# Fitting a minibinder to an NTF2 family protein

A helical stretch of charged and ring-bearing side chains, together with a nearby pair of strands and the loop between them, forms the surface this binder covers. The target is a nuclear transport factor 2 (NTF2) family protein from Rhodobacterales, and the binder is a 66-residue minibinder that meets it with strands and loops.

Target sequence: MSRAGLLLAFTLLPQLAHAWSEPARGSAERRAMMDALRPHAEWLLDAPVEFVVGELRVQGNSGMAMVSPQRPGGGAINLARTPMVLRDGADPDHMDGTDMQALLTRQGKTWVVVHWAIGATDVWWADPQYCGKWGGVIPEVC

Starting binder: MRRFKYVPVTLEELKELLEKLGIEFTEDDWEEVRKEGEVSLANDDKLMVIIFKESESGFVVSIPED

Folding the sequences together gives this model.
Amino acid sequence: MSRAGLLLAFTLLPQLAHAWSEPARGSAERRAMMDALRPHAEWLLDAPVEFVVGELRVQGNSGMAMVSPQRPGGGAINLARTPMVLRDGADPDHMDGTDMQALLTRQGKTWVVVHWAIGATDVWWADPQYCGKWGGVIPEVC
Amino acid sequence: MRRFKYVPVTLEELKELLEKLGIEFTEDDWEEVRKEGEVSLANDDKLMVIIFKESESGFVVSIPED
Repeated sequence: MSRAGLLLAFTLLPQLAHAWSEPARGSAERRAMMDALRPHAEWLLDAPVEFVVGELRVQGNSGMAMVSPQRPGGGAINLARTPMVLRDGADPDHMDGTDMQALLTRQGKTWVVVHWAIGATDVWWADPQYCGKWGGVIPEVC
Repeated sequence: MRRFKYVPVTLEELKELLEKLGIEFTEDDWEEVRKEGEVSLANDDKLMVIIFKESESGFVVSIPED
């Protein structure tokens, strides 16, 4: 394969097709998914919590979120003073910050979180056990 | 932004609260609380509660304030 052919292949590769959609900023569905995440984040990181959204995906009744919790106004969360550390004994030196990933399901019109982690150091959602229900929102690992 | 109230409850108070809210709490839900320390529950389209286990007999329930 020529060097020029390889370069053209990279520049002409189609975007990966996917069955999931991203709820629009400001939509009721996006707010409902953030509301599902917030109590879990507040339980671990204390209140109040806002989210910077990195990924938000929906397919049918399955959802996936990757978010960065912060204090209102964009303030950093002092991990050492959170319930995760003080109540639950998490070791901040073995955490990857406070980033949160979650797999969600919709029950009627209400989203709930089923699997989540804060500060995970691995791609825990890549486990094949999640692909049956969430494969449509995490196709990259399923 | 929806706000939540965190209500400490005993096991008996938890059972009474879920019955009052009309939320089915199955044996699978109990196993989830024991295994993961928390579980999220909703009725059809209006209520989401989260049950956090603090101890064998103490729980905290997250309830929407609106």

Each round makes one or more replacements in the reference, the best design so far. All structures and changes in binding here come from computation, not from experiment.

## 1. R2Y

Can an aromatic ring stand in for the binder's Arg2, a loop residue that rests against target Asp35 and makes a backbone hydrogen bond to target Arg38?

R2Y is predicted to bind worse. Its placement on the target is uncertain, but losing a positive charge beside an acidic residue is a plausible cost.

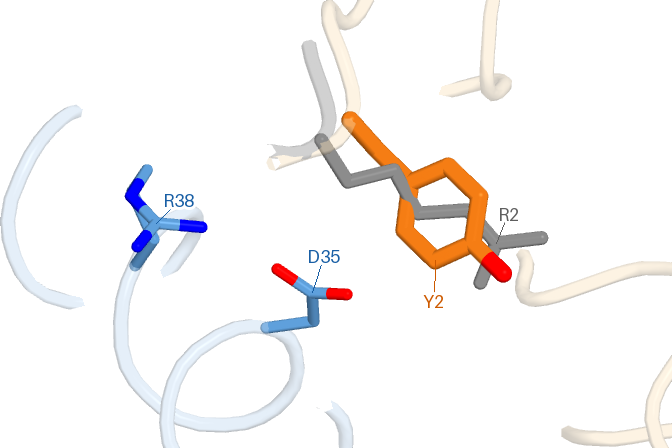
R2Y near target Asp35 and Arg38, with the old side chain in gray, the new one in orange and target residues in blue. Each close-up shows one of several predicted models, with close polar atoms joined by dashes; only those that persist from model to model count as bonds in the text.

## 2. E54T

The binder's Glu54 lies in a loop against target Trp43. What happens when it becomes a shorter, uncharged threonine?

The modelled interaction gets weaker, and no reliable arrangement emerges. Threonine may lack the reach to cover the tryptophan ring.

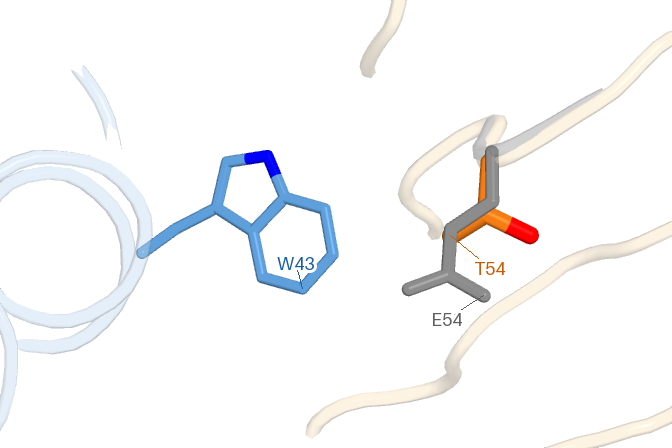
E54T beside target Trp43, with the variant overlaid on the reference pose.

## 3. E54H

Would histidine, with a ring of its own, suit the spot where binder Glu54 meets target Trp43?

This variant is also predicted to bind worse. With its position unresolved, the contacts cannot say why.

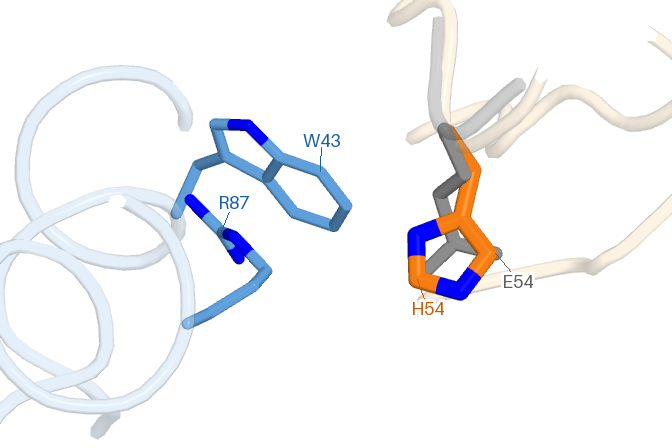
E54H overlaid on the reference pose, with target Trp43 and Arg87.

## 4. E38N

On strand 2, binder Glu38 hydrogen-bonds to target His40 and leans on target Trp116. How does a shorter, neutral asparagine fare?

The modelled interaction gets stronger, and E38N enters the reference. Asn38 only grazes those two residues, and binder Met48 loses contact with target Ala36 and Val112. The contacts do not explain the gain, though shedding a negative charge may help.

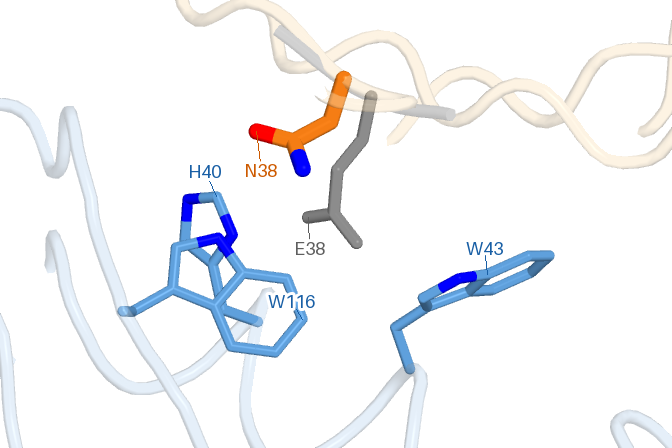
E38N among target His40, Trp43 and Trp116.

## 5. F4W/A42M/E54G

In the binder, Phe4 on strand 1 touches target Pro39, Ala42 on strand 2 touches target Thr110, and Glu54 touches target Trp43. What if the first two grow and the third loses its side chain?

Predicted binding is worse. Trp4 stays on Pro39, Met42 reaches target Gln107, Thr110 and Val112, and binder Tyr6 gains a hydrogen bond to the Pro39 backbone. However, Gly54 has no lasting contact, binder Arg2 leaves target Asp35, and binder Asp44 loses its backbone bond to target Lys109. These losses may outweigh the gains, but no single replacement can be blamed.

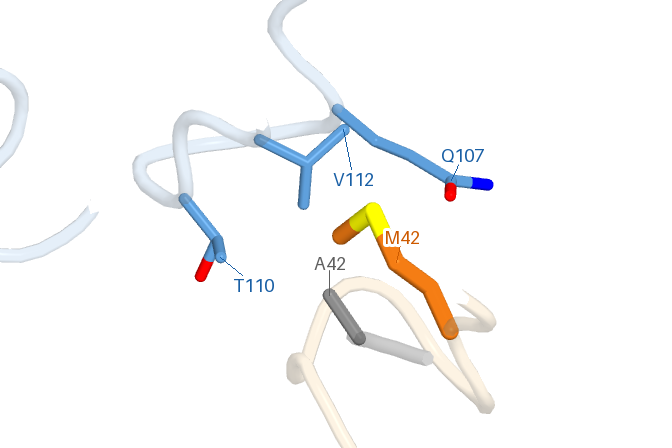
A42M with target Gln107, Thr110 and Val112.

## 6. R2N

Binder Arg2 still lies against target Asp35 in the reference. Is a small polar asparagine enough there?

The modelled interaction weakens, even though Asn2 keeps that contact and binder Asn38 settles against target Trp116. As with tyrosine, the missing positive charge is a likely reason.

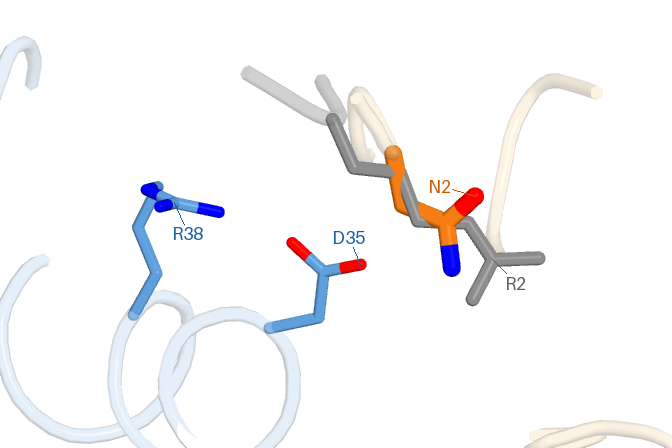
R2N next to target Asp35 and Arg38.

## 7. N38H

Binder Asn38 sits at the edge of contact with target His40 and Trp116. What does a larger histidine do?

N38H is predicted to bind worse. The new ring lies against Trp116, but the backbone bond between binder Asp44 and target Lys109 disappears. Accommodating the ring may shift the binder enough to disturb that loop.

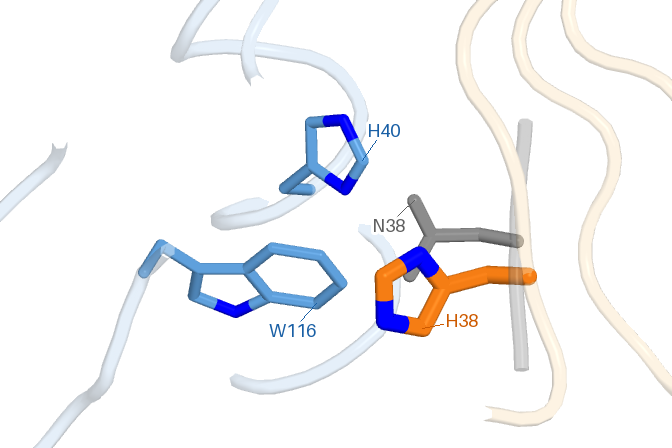
N38H beside target His40 and Trp116.

## 8. F4S/D44P/V60L

Binder Phe4 covers target Pro39, and Val60 on strand 4 meets target Trp43. The binder's loop residue Asp44 touches target Gly108 and makes backbone hydrogen bonds with target Lys109 and Thr110. How do serine at 4, proline at 44 and leucine at 60 work together?

The modelled interaction becomes far weaker, with no dependable placement. Serine removes a ring, proline removes a backbone NH, and leucine adds bulk, so any of them could contribute.

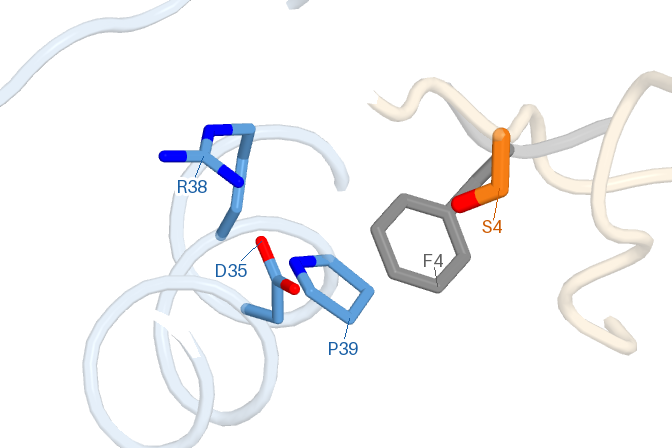
F4S superimposed on the reference pose, with target Asp35, Arg38 and Pro39.

## 9. S62Y

Binder Ser62, on strand 4, only brushes target Pro39. What comes of putting a tyrosine there?

The variant is predicted to bind far worse. Its geometry is uncertain, but the space by Pro39 may be too tight for a ring.

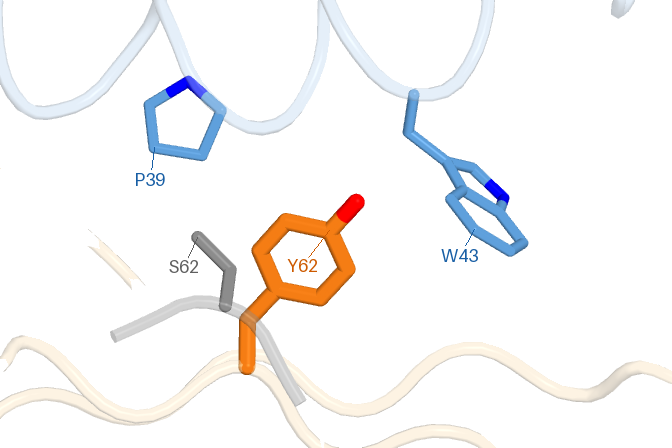
S62Y near target Pro39 and Trp43.

## 10. L47I

On strand 3, binder Leu47 makes marginal contact with target Thr110 and Val112. Does switching to its isomer, isoleucine, matter?

It does, and the modelled interaction gets weaker. Ile47 now meets target Ala36 and binder Asn38 meets target Trp116, added contacts that leave the decline unexplained.

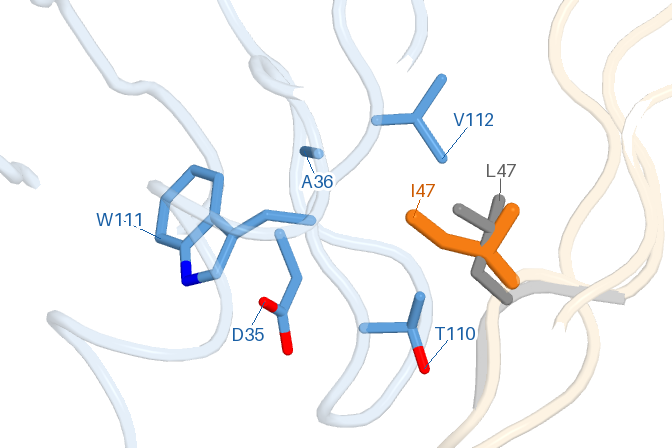
L47I with target Asp35, Ala36, Thr110, Trp111 and Val112.

## 11. F4V/L47M/F52L

Binder Phe52, on strand 3, spans target Pro39, His40 and Trp43. Binder Phe4 shares Pro39, while Leu47 skims target Thr110 and Val112. Can aliphatic side chains replace both rings, alongside a methionine at 47?

Predicted binding is far worse, and the complex cannot be placed with confidence. Less aromatic packing on the target helix is a reasonable suspect, although the replacements are not tested separately.

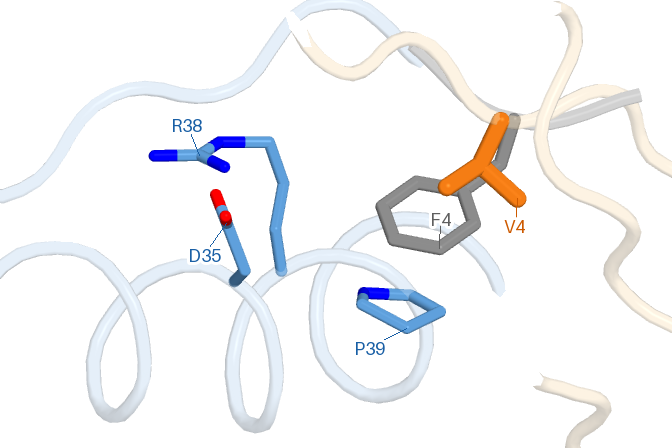
F4V overlaid on the reference pose, near target Asp35, Arg38 and Pro39.

## 12. F4Y/I50V/S62A

These binder positions surround target Pro39: Phe4 rests on it, Ile50 on strand 3 touches it and target His40, and Ser62 just reaches it. What if the first gains a hydroxyl and the other two are trimmed?

The modelled interaction gets far stronger, and all three replacements are carried forward. Tyr4 keeps the Pro39 contact and hydrogen-bonds to the backbone of target Asp35, while binder Arg2 gains a backbone bond to that same residue. Val50 retains Pro39 but not His40, and Ala62 remains at the fringe of Pro39.

Smaller side chains may let the sheet settle where the new hydrogen bonds can form, but the credit belongs to the set.

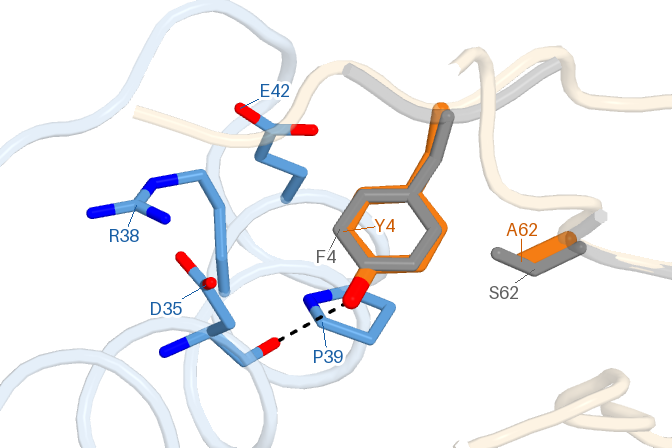
F4Y and S62A with target Asp35, Arg38, Pro39 and Glu42.

## 13. N38D

Binder Asn38 has only glancing contact with target His40 and Trp116. Is aspartate, similar in shape but charged, interchangeable with it?

No, N38D is predicted to bind far worse. The contacts stay just as faint, which points to charge. Since glutamate also trails asparagine, this patch appears to disfavor an acid.

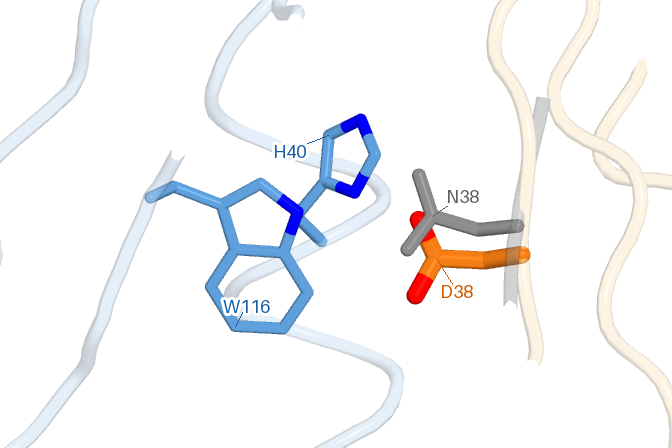
N38D next to target His40 and Trp116.

## 14. R2Q/K46L/A62I

Binder Arg2 touches target Asp35 and makes a backbone bond to it, Lys46 on strand 3 makes a backbone bond to target Thr110, and Ala62 grazes target Pro39. What follows from removing both positive charges and enlarging the alanine?

The modelled interaction is far weaker, and the binder's position is doubtful. Lost charge at 2 and crowding at 62 would both fit earlier rounds, while the leucine's role is unknown.

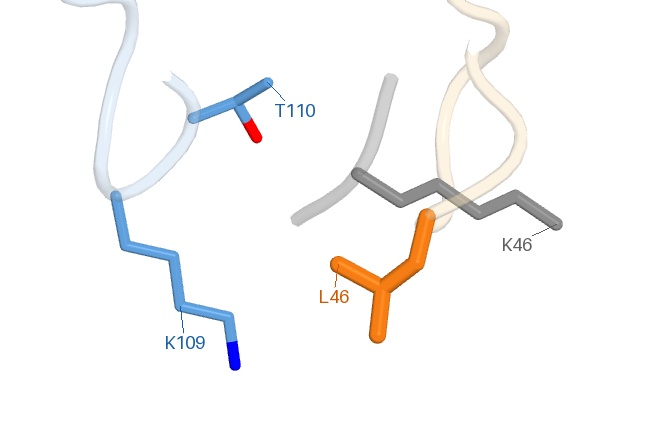
K46L superimposed on the reference pose, with target Lys109 and Thr110.

## 15. V50Y

Binder Val50 sits against target Pro39. How does the interface respond to a tyrosine here?

V50Y is predicted to bind far worse, with no trustworthy structure to inspect. A large ring probably keeps the sheet from seating against the target helix.

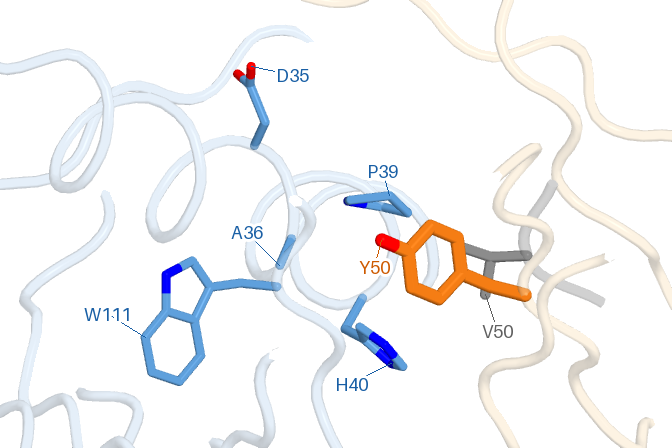
V50Y among target Asp35, Ala36, Pro39, His40 and Trp111.

## 16. D44G

Binder Asp44 touches target Gly108, and its hydrogen bonds to target Lys109 and Thr110 run through the backbone. Does it need a side chain at all?

With glycine, the modelled interaction gets far weaker. Gly44 only skims target Gln107 and Thr110, and backbone bonds vanish from binder Ala42 to Gln107 and from binder Asn43 to Thr110. New contacts, from binder Met48 to target Ala36 and Thr110 and from binder Val50 to target His40, do not compensate. Glycine's flexibility may loosen the loop's bonding geometry.

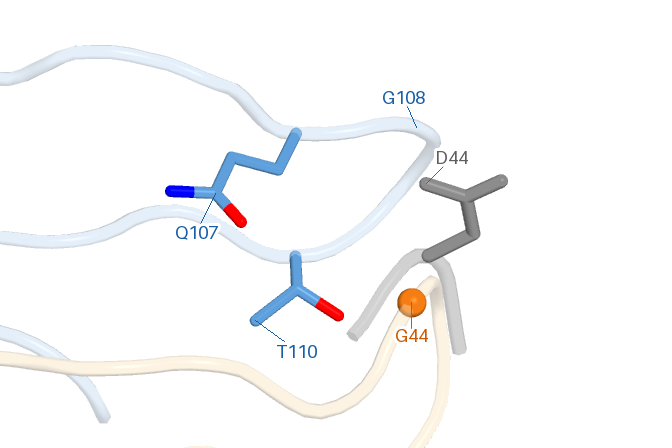
D44G with target Gln107, Gly108 and Thr110.

## 17. K46G

Nearby, binder Lys46 makes its backbone hydrogen bond to target Thr110. What does glycine do at this position?

K46G is predicted to bind better and joins the reference. Gly46 hardly reaches target Lys109 and Thr110, binder Ala42 and Asn43 let go of Thr110, and binder Asp44 leaves target Gly108. In exchange, binder Met48, Val50 and Ala62 gain contact with target Ala36, His40 and Pro39, respectively. Flexibility here may let the sheet sit more snugly on the helix.

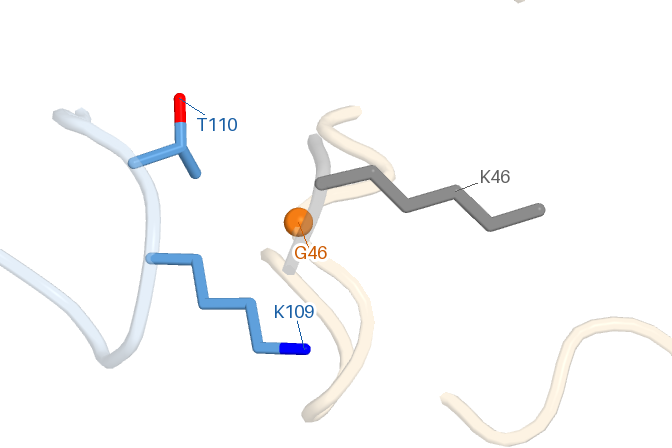
K46G beside target Lys109 and Thr110.

## 18. Y6E

On strand 1, binder Tyr6 hydrogen-bonds to target Glu42. Can glutamate take its place?

The modelled interaction gets weaker. Glu6 touches target Trp43 instead, and binder Phe52 and Ala62 lose contact with target Pro39. Trading a hydrogen-bond donor for a negative charge near Glu42 is the likely cost.

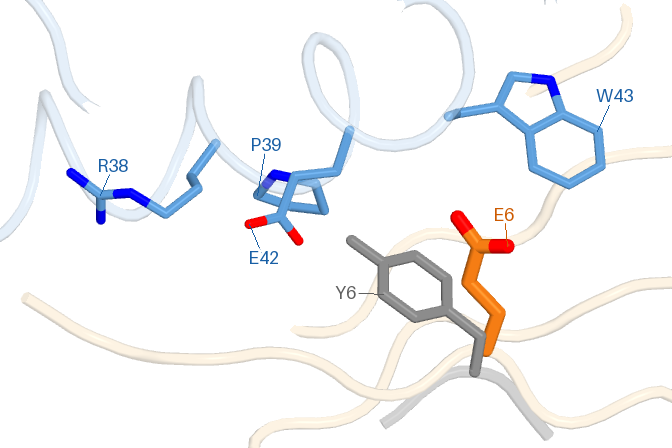
Y6E with target Arg38, Pro39, Glu42 and Trp43.

## What this target wants from a binder

The best design is the reference from round 17. It carries F4Y/E38N/K46G/I50V/S62A, has a confidently modelled interface, and is predicted to bind far better than the start.

Final binder: MRRYKYVPVTLEELKELLEKLGIEFTEDDWEEVRKEGNVSLANDDGLMVVIFKESESGFVVAIPED

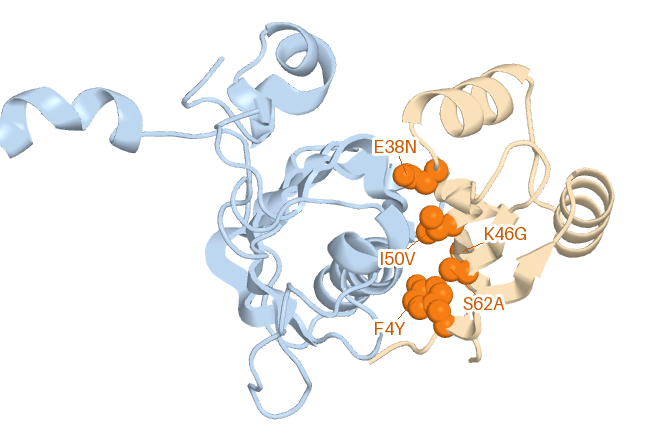
The final complex, with the target in pale blue, the binder in pale orange and side chains that differ from the start as orange spheres.

The predictions favor a close nonpolar fit around target Pro39, His40 and Trp43. In the binder, that means aromatic Tyr4 and Phe52 alongside compact Val50, Val60 and Ala62, with Met48 on target Ala36 and Glu54 on Trp43. Several of these preferences rest only on combined replacements.

Around that core, the favored binder residues are a positive Arg2 by target Asp35, a Tyr4 hydroxyl for the Asp35 backbone, and Tyr6 for target Glu42. Position 38 does best with a small, neutral asparagine near target Trp116. Binder Ser40, never varied, hydrogen-bonds to target His40, and binder Ala42 makes a backbone bond to target Gln107.

The predictions argue against acids at binder positions 6 and 38, bulky rings at 50 and 62, and giving up Arg2 or Glu54. Flexibility depends on location: glycine is favored at 46, while the loop at 44 is predicted to do far better keeping its aspartate.